# Mutating a nanobody against Thermovirga Prp

The target is the ribosomal processing cysteine protease Prp from Thermovirga.

Target sequence: MTNVRIYREGRKIKAIEVEGHSGYDEYGKDIVCSALSTVVQMVELGIREVLKCSGYDVKQDKERGFMGIYLLDSEDCEKAQILLETAAKSLKAIENGYGDYVKVWEVAHND

Starting nanobody, numbered sequentially along the chain: QVQLQESGGGLVQPGGSLRLSCAASGRTENVETGSWFRQAPGKEREFVATAFSFVKSTFYADSVQGRFTVSRDNAKNTVYLQMNSLKPEDTAVYYCAIRDFGDRGEVDSYWGQGTQVTVSS

All structures and binding changes described here are computed predictions, not laboratory measurements.

## The base of CDR3 and CDR1

Trial 1 makes the mutation Arg99Phe in CDR3. With it in place, the binder is predicted to fall far short of the parent sequence, the best design so far and at this point the starting one. Arg99 forms a salt bridge with the target's Glu19 and rests against its Phe66, although it also lies near the like-charged Arg5. Phenylalanine removes that repulsion but cannot pair with a carboxylate, and the variant has no reliable bound pose. The salt bridge probably matters more than the repulsion.

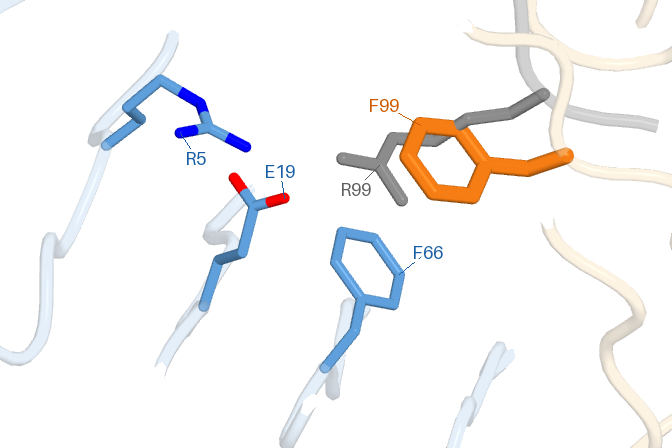
Arg99Phe near target Arg5, Glu19 and Phe66, with the old side chain gray, the new one orange and target residues blue. Dashes in these pictures mark polar contacts in a single prediction; the text counts only contacts that most of the models share.

Trial 2 introduces Glu32Asp in CDR1, which produces a predicted gain in binding. The mutation keeps the negative charge and shortens the side chain by one carbon, and neither version touches the target consistently. Elsewhere, the backbone of binder Gly66 gains a hydrogen bond to target Asn110, while binder Glu44 leaves target Met1. Any benefit seems indirect, and the local contacts do not explain it. Asp32 joins the parent sequence.

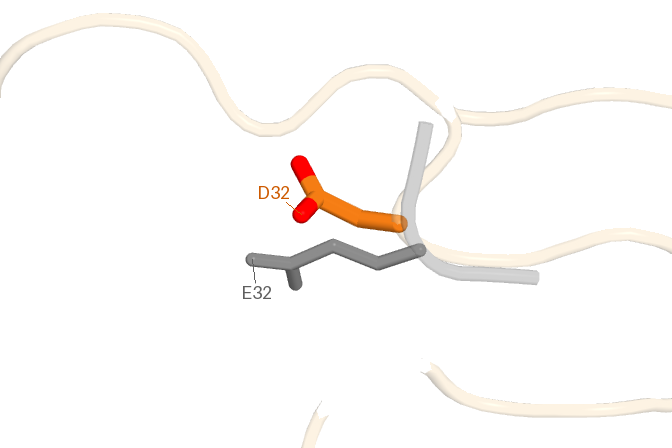
Glu32Asp, with no target residue near enough to draw.

## CDR3 and CDR2 along the target's strands

Trial 3 combines Ser53Thr in CDR2 with Val107Phe in CDR3, and the predicted affinity falls. Position 53 makes no lasting contact as either serine or threonine. Binder Val107 lies against the target's strand residues Lys59, Gln60 and Asp61, whereas the larger phenylalanine gives up Lys59 and reaches Phe66. Binder Ser57 also loses its hold on target Glu9 and His109, while binder Phe59 gains contact with the target's own Val107. This trial alone cannot say which mutation is responsible.

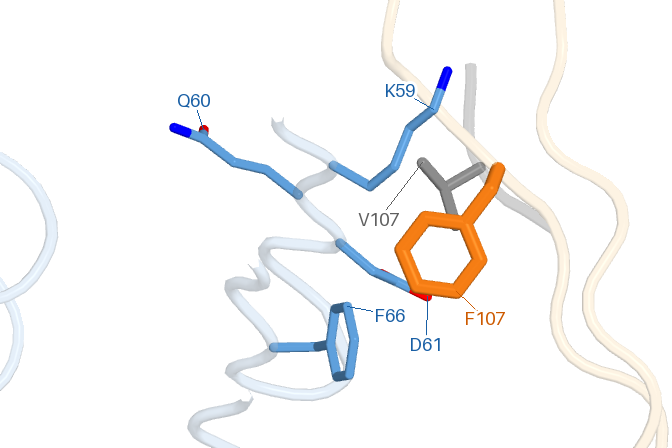
Val107Phe beside target Lys59, Gln60, Asp61 and Phe66.

Trial 4 makes Val107Phe by itself, and the binder is predicted to underperform the parent sequence. The ring again trades target Lys59 for Phe66, and this time the backbone of binder Ser109 loses its hydrogen bond to target Arg64. Val107Phe is therefore enough to cause a loss, while the effect of Ser53Thr remains unknown. A compact valine may let CDR3 lie closer to the strand than a ring does.

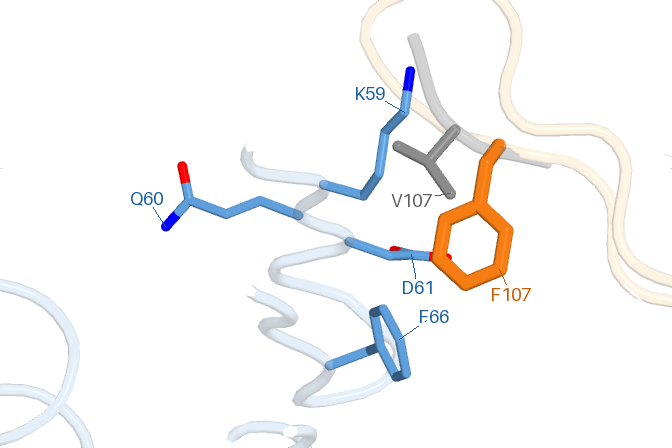
Val107Phe alone, with target Lys59, Gln60, Asp61 and Phe66.

Trial 5 puts Phe54Gly into CDR2 and produces a predicted loss in binding. Phe54 covers the target's Tyr70 and Leu72, a hydrophobic pair well suited to an aromatic ring. Glycine has no side chain and only grazes Leu72. Its neighbors let go too: the Lys56 backbone loses its hydrogen bond to target Asp73, and Ser57 leaves target Glu9 and His109. The ring probably both buries greasy surface and steadies the loop.

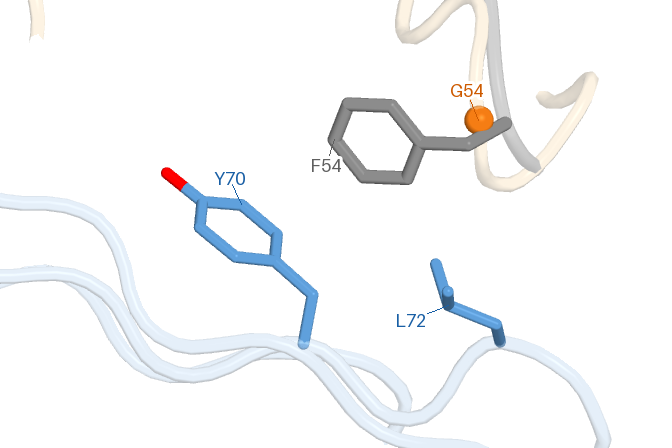
Phe54Gly next to target Tyr70 and Leu72.

Trial 6 makes Arg99Phe again, now alongside Asp32, and the predicted affinity drops steeply. In the parent sequence, Arg99 still pairs with target Glu19 and leans on target Phe66. With phenylalanine there, no dependable pose emerges. Seeing this in two backgrounds strengthens the inference that the position needs a charged or hydrogen-bonding group.

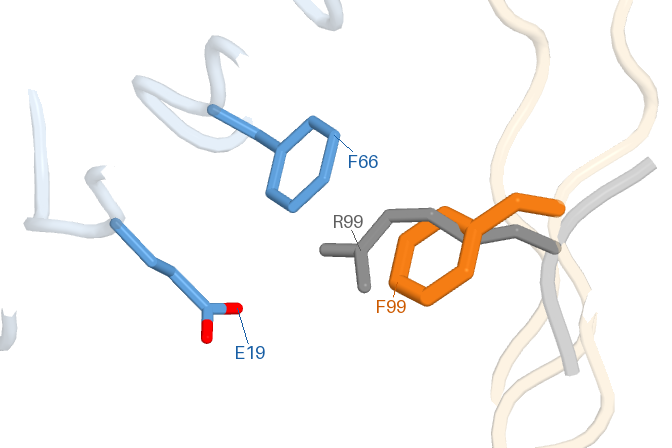
Arg99Phe with target Glu19 and Phe66.

## CDR2 around the target's Tyr7

Trial 7 pairs Ser57Phe with Phe59Glu, and the binder is predicted to do far worse than the parent sequence. Ser57 hydrogen-bonds to target Glu9 and touches His109. Binder Phe59 nestles among the target's Tyr7, Arg8, Lys14, Ala108 and His109, spanning the early strands and the C-terminal segment. The variant has no convincing pose. One mutation removes a hydroxyl and the other puts a charge where a ring was packed, so either or both could be responsible.

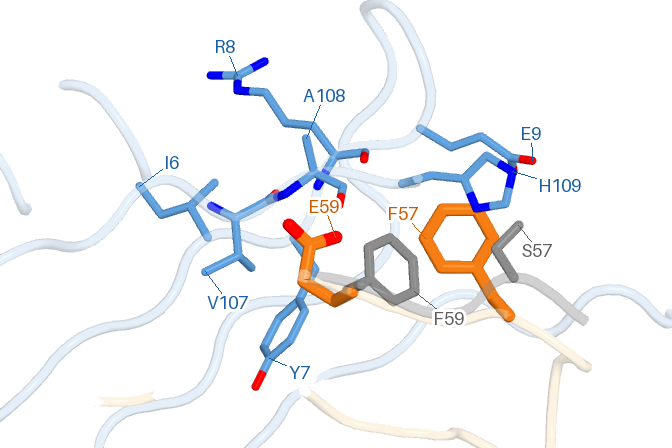
Ser57Phe and Phe59Glu laid onto the parent's pose, near target Tyr7, Arg8, Glu9, Ala108 and His109.

Trial 8 introduces Phe59Gln alone, producing a large predicted loss in binding. Glutamine is uncharged and Ser57 is intact, yet the binder still fails to settle on the target. Although the target's Arg8 and Lys14 have charged tips, their long carbon stems can pack against a ring, as can Tyr7. A flexible polar side chain is probably a poor substitute for that flat surface.

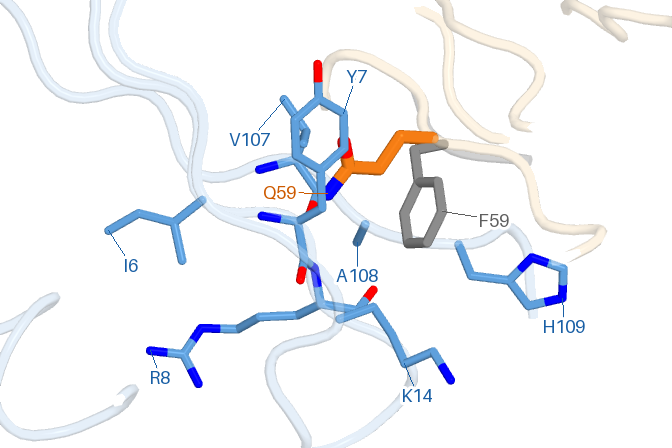
Phe59Gln laid onto the parent's pose, among target Tyr7, Arg8, Lys14, Ala108 and His109.

Trial 9 makes Phe52Lys, and the predicted affinity falls sharply. Binder Phe52 sits against the target's Tyr7, Glu17 and Tyr70, all on strands. Lysine could in principle pair with Glu17, but the variant yields no trustworthy complex. Contact with the two tyrosines appears more valuable than a possible salt bridge, particularly since a charge in this spot would have to shed some of its water.

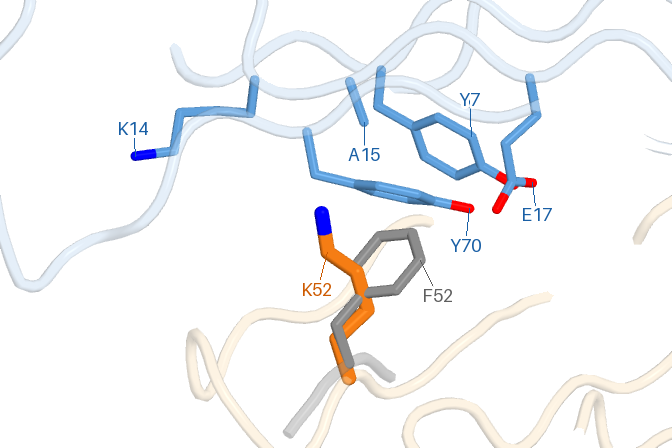
Phe52Lys laid onto the parent's pose, near target Tyr7, Lys14, Glu17 and Tyr70.

Trial 10 combines Phe52Tyr with Arg99Tyr, and the binder is predicted to trail the parent sequence by a wide margin. No reliable pose remains. The first mutation adds only a hydroxyl to the ring lying against target Tyr7 and Tyr70, while the second removes the salt bridge to target Glu19. The Arg99Phe results make position 99 a plausible cause, but this pair leaves open whether position 52 tolerates tyrosine.

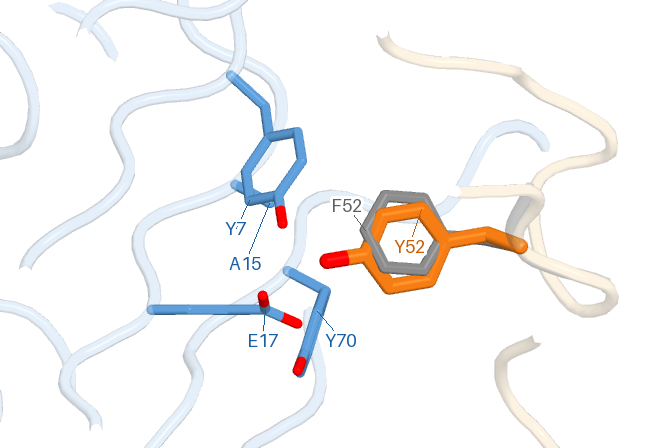
Phe52Tyr laid onto the parent's pose, with target Tyr7, Ala15, Glu17 and Tyr70.

Trial 11 introduces Phe59Met, which produces a large predicted loss in binding. Methionine is hydrophobic and not much smaller than phenylalanine, but it too leaves the binder without a well-defined pose. Taken with Phe59Gln, this suggests that greasiness alone is insufficient. The site between the target's Tyr7 and His109 seems to call for the rigid, flat shape of a ring.

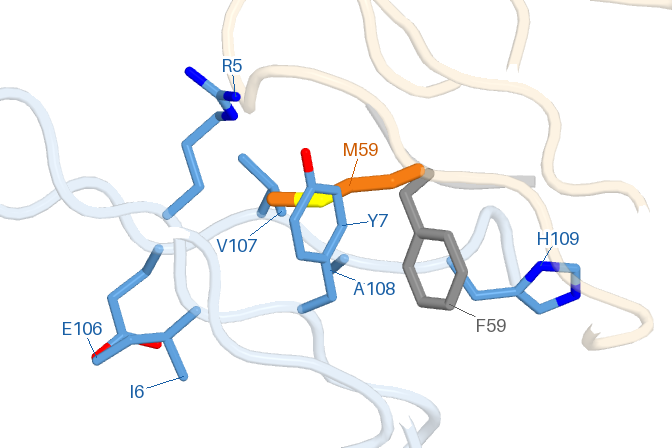
Phe59Met laid onto the parent's pose, near target Tyr7, Val107, Ala108 and His109.

Trial 12 makes Phe52Val, and the predicted affinity declines steeply. Here a pose survives, and valine touches target Tyr70 but no longer reaches Tyr7 or Glu17. The rest of CDR2 rearranges: Phe54 moves from target Leu72 to Lys59, and the hydrogen bonds to target Asp73 and Glu9 disappear. A few new contacts, including one from binder Ser57 to target His109, do not compensate. Position 52 appears to need enough nonpolar bulk to bridge both tyrosines.

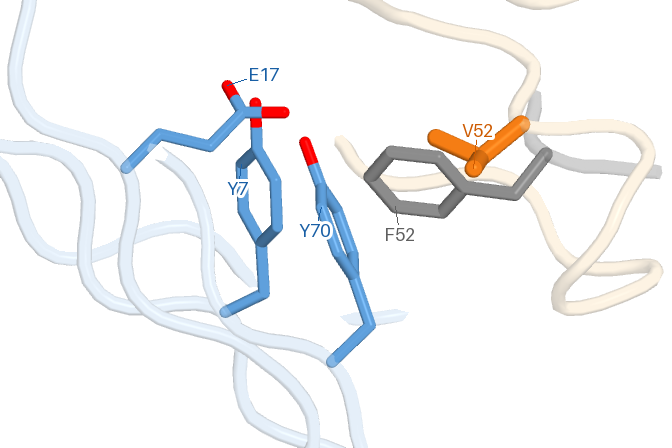
Phe52Val beside target Tyr7, Glu17 and Tyr70.

## The CDR2 tip and the two sides of CDR3

Trial 13 makes Val55Ile in CDR2, and the binder is predicted to outperform the parent sequence. Val55 only brushes the target's Lys14, Leu71 and Asp73. Isoleucine keeps the same branching but is longer by one carbon, and it packs against target Tyr70. That added nonpolar contact plausibly outweighs the loss of the hydrogen bond between the binder's Lys56 backbone and target Asp73. Ile55 is carried forward with Asp32.

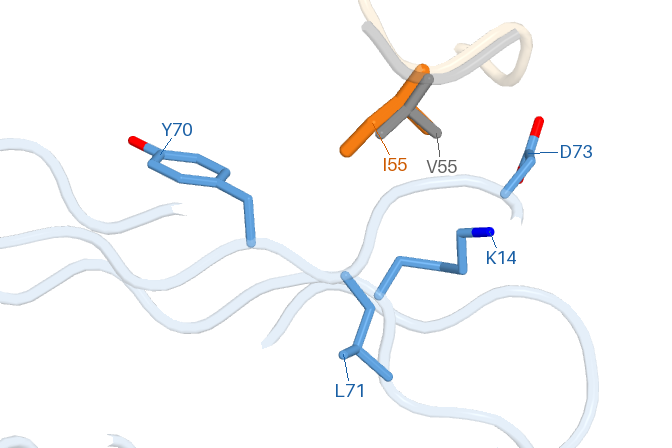
Val55Ile among target Lys14, Tyr70, Leu71 and Asp73.

Trial 14 introduces Ser109Phe in CDR3, producing a predicted loss in binding. In this parent sequence, Ser109 hardly reaches target Asp61 and Arg64, whereas the new ring rests on Arg64, a helix residue. Binder Arg99 also gains a salt bridge to target Glu17. However, binder Thr50 leaves target Tyr7, and binder Ser57 exchanges its hydrogen bond to Glu9 for one to His109. The local gain may come at the cost of seating CDR2 less well.

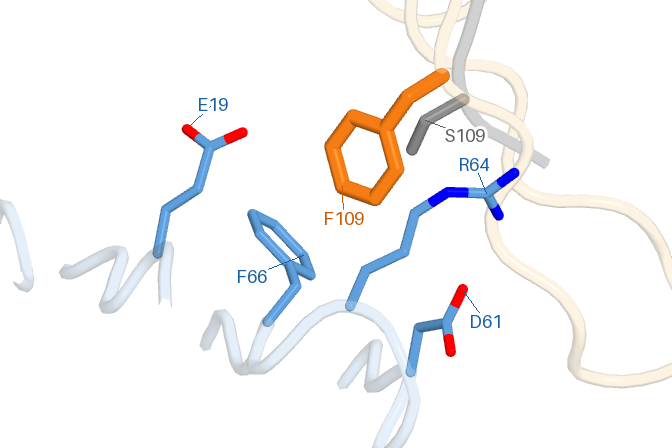
Ser109Phe near target Glu19, Asp61, Arg64 and Phe66.

Trial 15 makes Ile55His, and the predicted affinity falls. Histidine gives up isoleucine's contact with target Tyr70, but it lies against Lys14 and hydrogen-bonds to both Asp73 and the Leu71 backbone. The backbone of binder Gly102 also gains a hydrogen bond to target Lys59. More contacts need not mean better binding: these polar bonds may simply replace bonds to water, while useful nonpolar packing is lost.

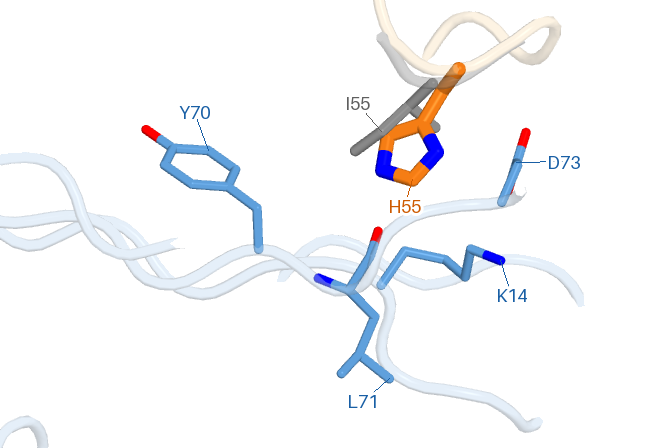
Ile55His with target Lys14, Tyr70, Leu71 and Asp73.

Trial 16 combines Phe101Ser with Ser109Phe, both in CDR3, and the binder is predicted to surpass the parent sequence. Phe101 packs against target Lys59 and Tyr70, whereas the small serine hydrogen-bonds to Lys59. Phe109 now covers both Arg64 and Phe66 of the target. Binder Arg99 switches from target Glu19 to Glu17 and escapes the repulsion from Arg5. In CDR2, Thr50 leaves target Tyr7, Ile55 settles against Lys14, and the Lys56 backbone regains its bond to Asp73.

Because Ser109Phe alone is unfavorable in the same parent, Phe101Ser makes the difference when Phe109 is present, perhaps by giving CDR3 room to reseat. Its value without Phe109 is untested. Both mutations enter the parent sequence.

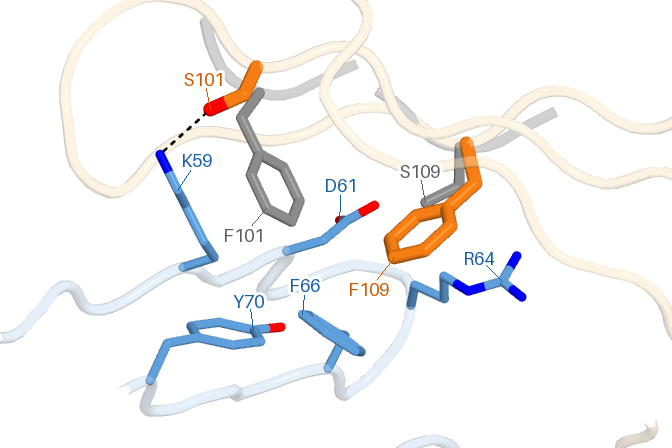
Phe101Ser and Ser109Phe with target Lys59, Asp61, Arg64, Phe66 and Tyr70.

Trial 17 introduces Ile55Gln, which produces a large predicted loss in binding. Isoleucine now lies along target Lys14, and glutamine makes only glancing contact with it. The disturbance reaches CDR3, where Arg99 and Ser101 both lose target Lys59, and the framework's Gln65 shifts its hydrogen bond from the backbone of target Ala108 to that of His109. As with histidine, a polar side chain seems ill suited to position 55.

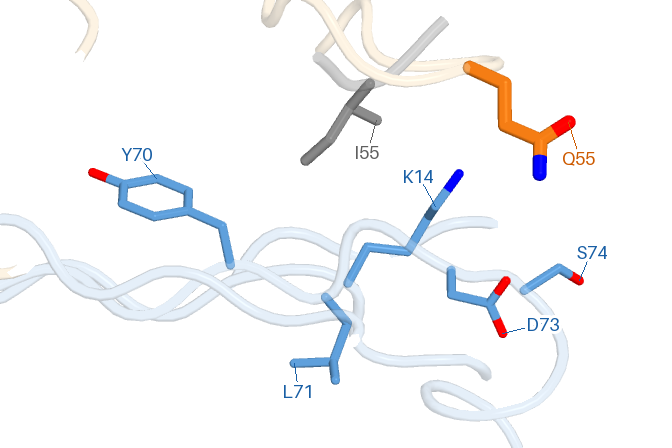
Ile55Gln near target Lys14, Tyr70, Leu71, Asp73 and Ser74.

Trial 18 makes Ile55Trp, and the predicted affinity holds about steady. Tryptophan keeps the contact with target Lys14 and spreads across Ala15, Tyr70 and Leu72. In exchange, binder Phe59 loses Lys14 and the binder's Lys56 backbone again lets go of Asp73. The position evidently accepts a large hydrophobic group, but its extra coverage may be offset by displaced neighbors. The parent sequence keeps Ile55.

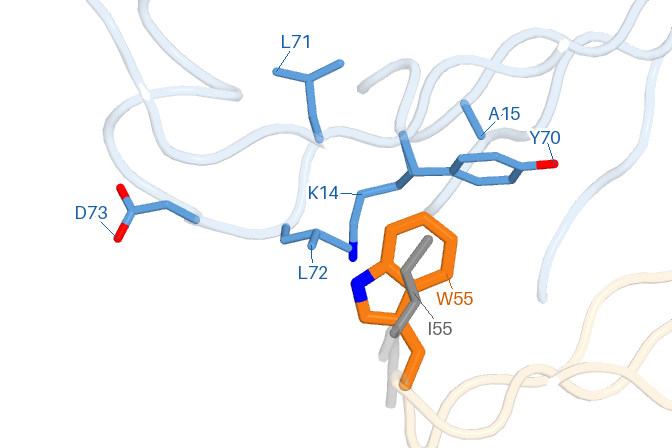
Ile55Trp against target Lys14, Ala15, Tyr70, Leu72 and Asp73.

Trial 19 makes Arg99His, and the binder is predicted to underperform the parent sequence. Arg99 now forms a salt bridge with target Glu17, hydrogen-bonds to Tyr70 and lies against Lys59. Histidine, shorter and mostly uncharged, scarcely reaches any of them. Relief of the repulsion between binder Asp108 and target Asp61 does not make up the difference. Together with the phenylalanine trials, this suggests that arginine's length and positive charge are what suit the site.

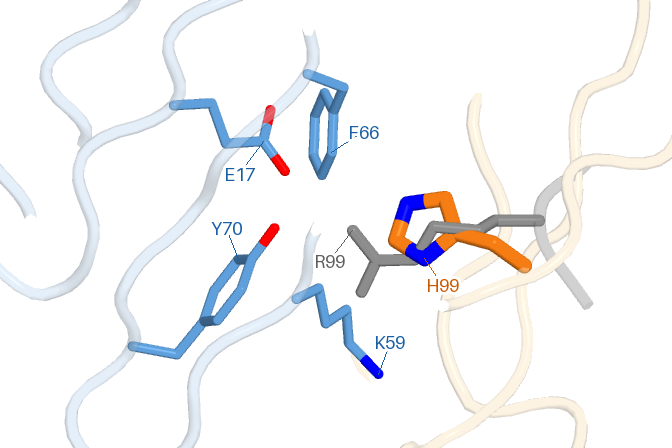
Arg99His near target Glu17, Lys59, Phe66 and Tyr70.

## The whole interface

The best design is the one from trial 16, carrying Glu32Asp, Val55Ile, Phe101Ser and Ser109Phe. It is predicted to bind far better than the starting nanobody, and its interface is modelled with confidence.

Final sequence: QVQLQESGGGLVQPGGSLRLSCAASGRTENVDTGSWFRQAPGKEREFVATAFSFIKSTFYADSVQGRFTVSRDNAKNTVYLQMNSLKPEDTAVYYCAIRDSGDRGEVDFYWGQGTQVTVSS

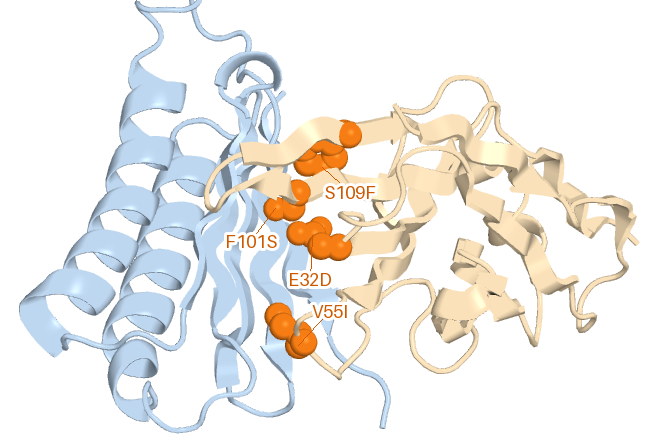
The final complex, with the target pale blue, the binder pale orange and the side chains that differ from the start as orange spheres.

The predictions favor an aromatic CDR2 laid across the target's strands. Binder Phe52 bridges target Tyr7 and Tyr70, Phe54 covers Tyr70 and Leu72, and Phe59 sits between Tyr7 and the C-terminal segment. Position 55 prefers a hydrophobic side chain larger than valine, with isoleucine sufficient. Around these, binder Ser57 hydrogen-bonds to target Glu9, and the backbones of Thr58, Tyr60 and Gly66 hold target residues 108 to 110.

In CDR3, the predictions favor arginine at 99 to reach a target glutamate, and a compact valine at 107 beside target Lys59 and Gln60. They favor phenylalanine at 109, over target Arg64 and Phe66, when it is paired with serine at 101. Away from the contacts, aspartate is preferred to glutamate at 32 for reasons that remain unclear. The changes to avoid are removing the CDR2 rings, placing histidine or glutamine at 55, replacing Arg99 with a ring, and enlarging Val107 to phenylalanine.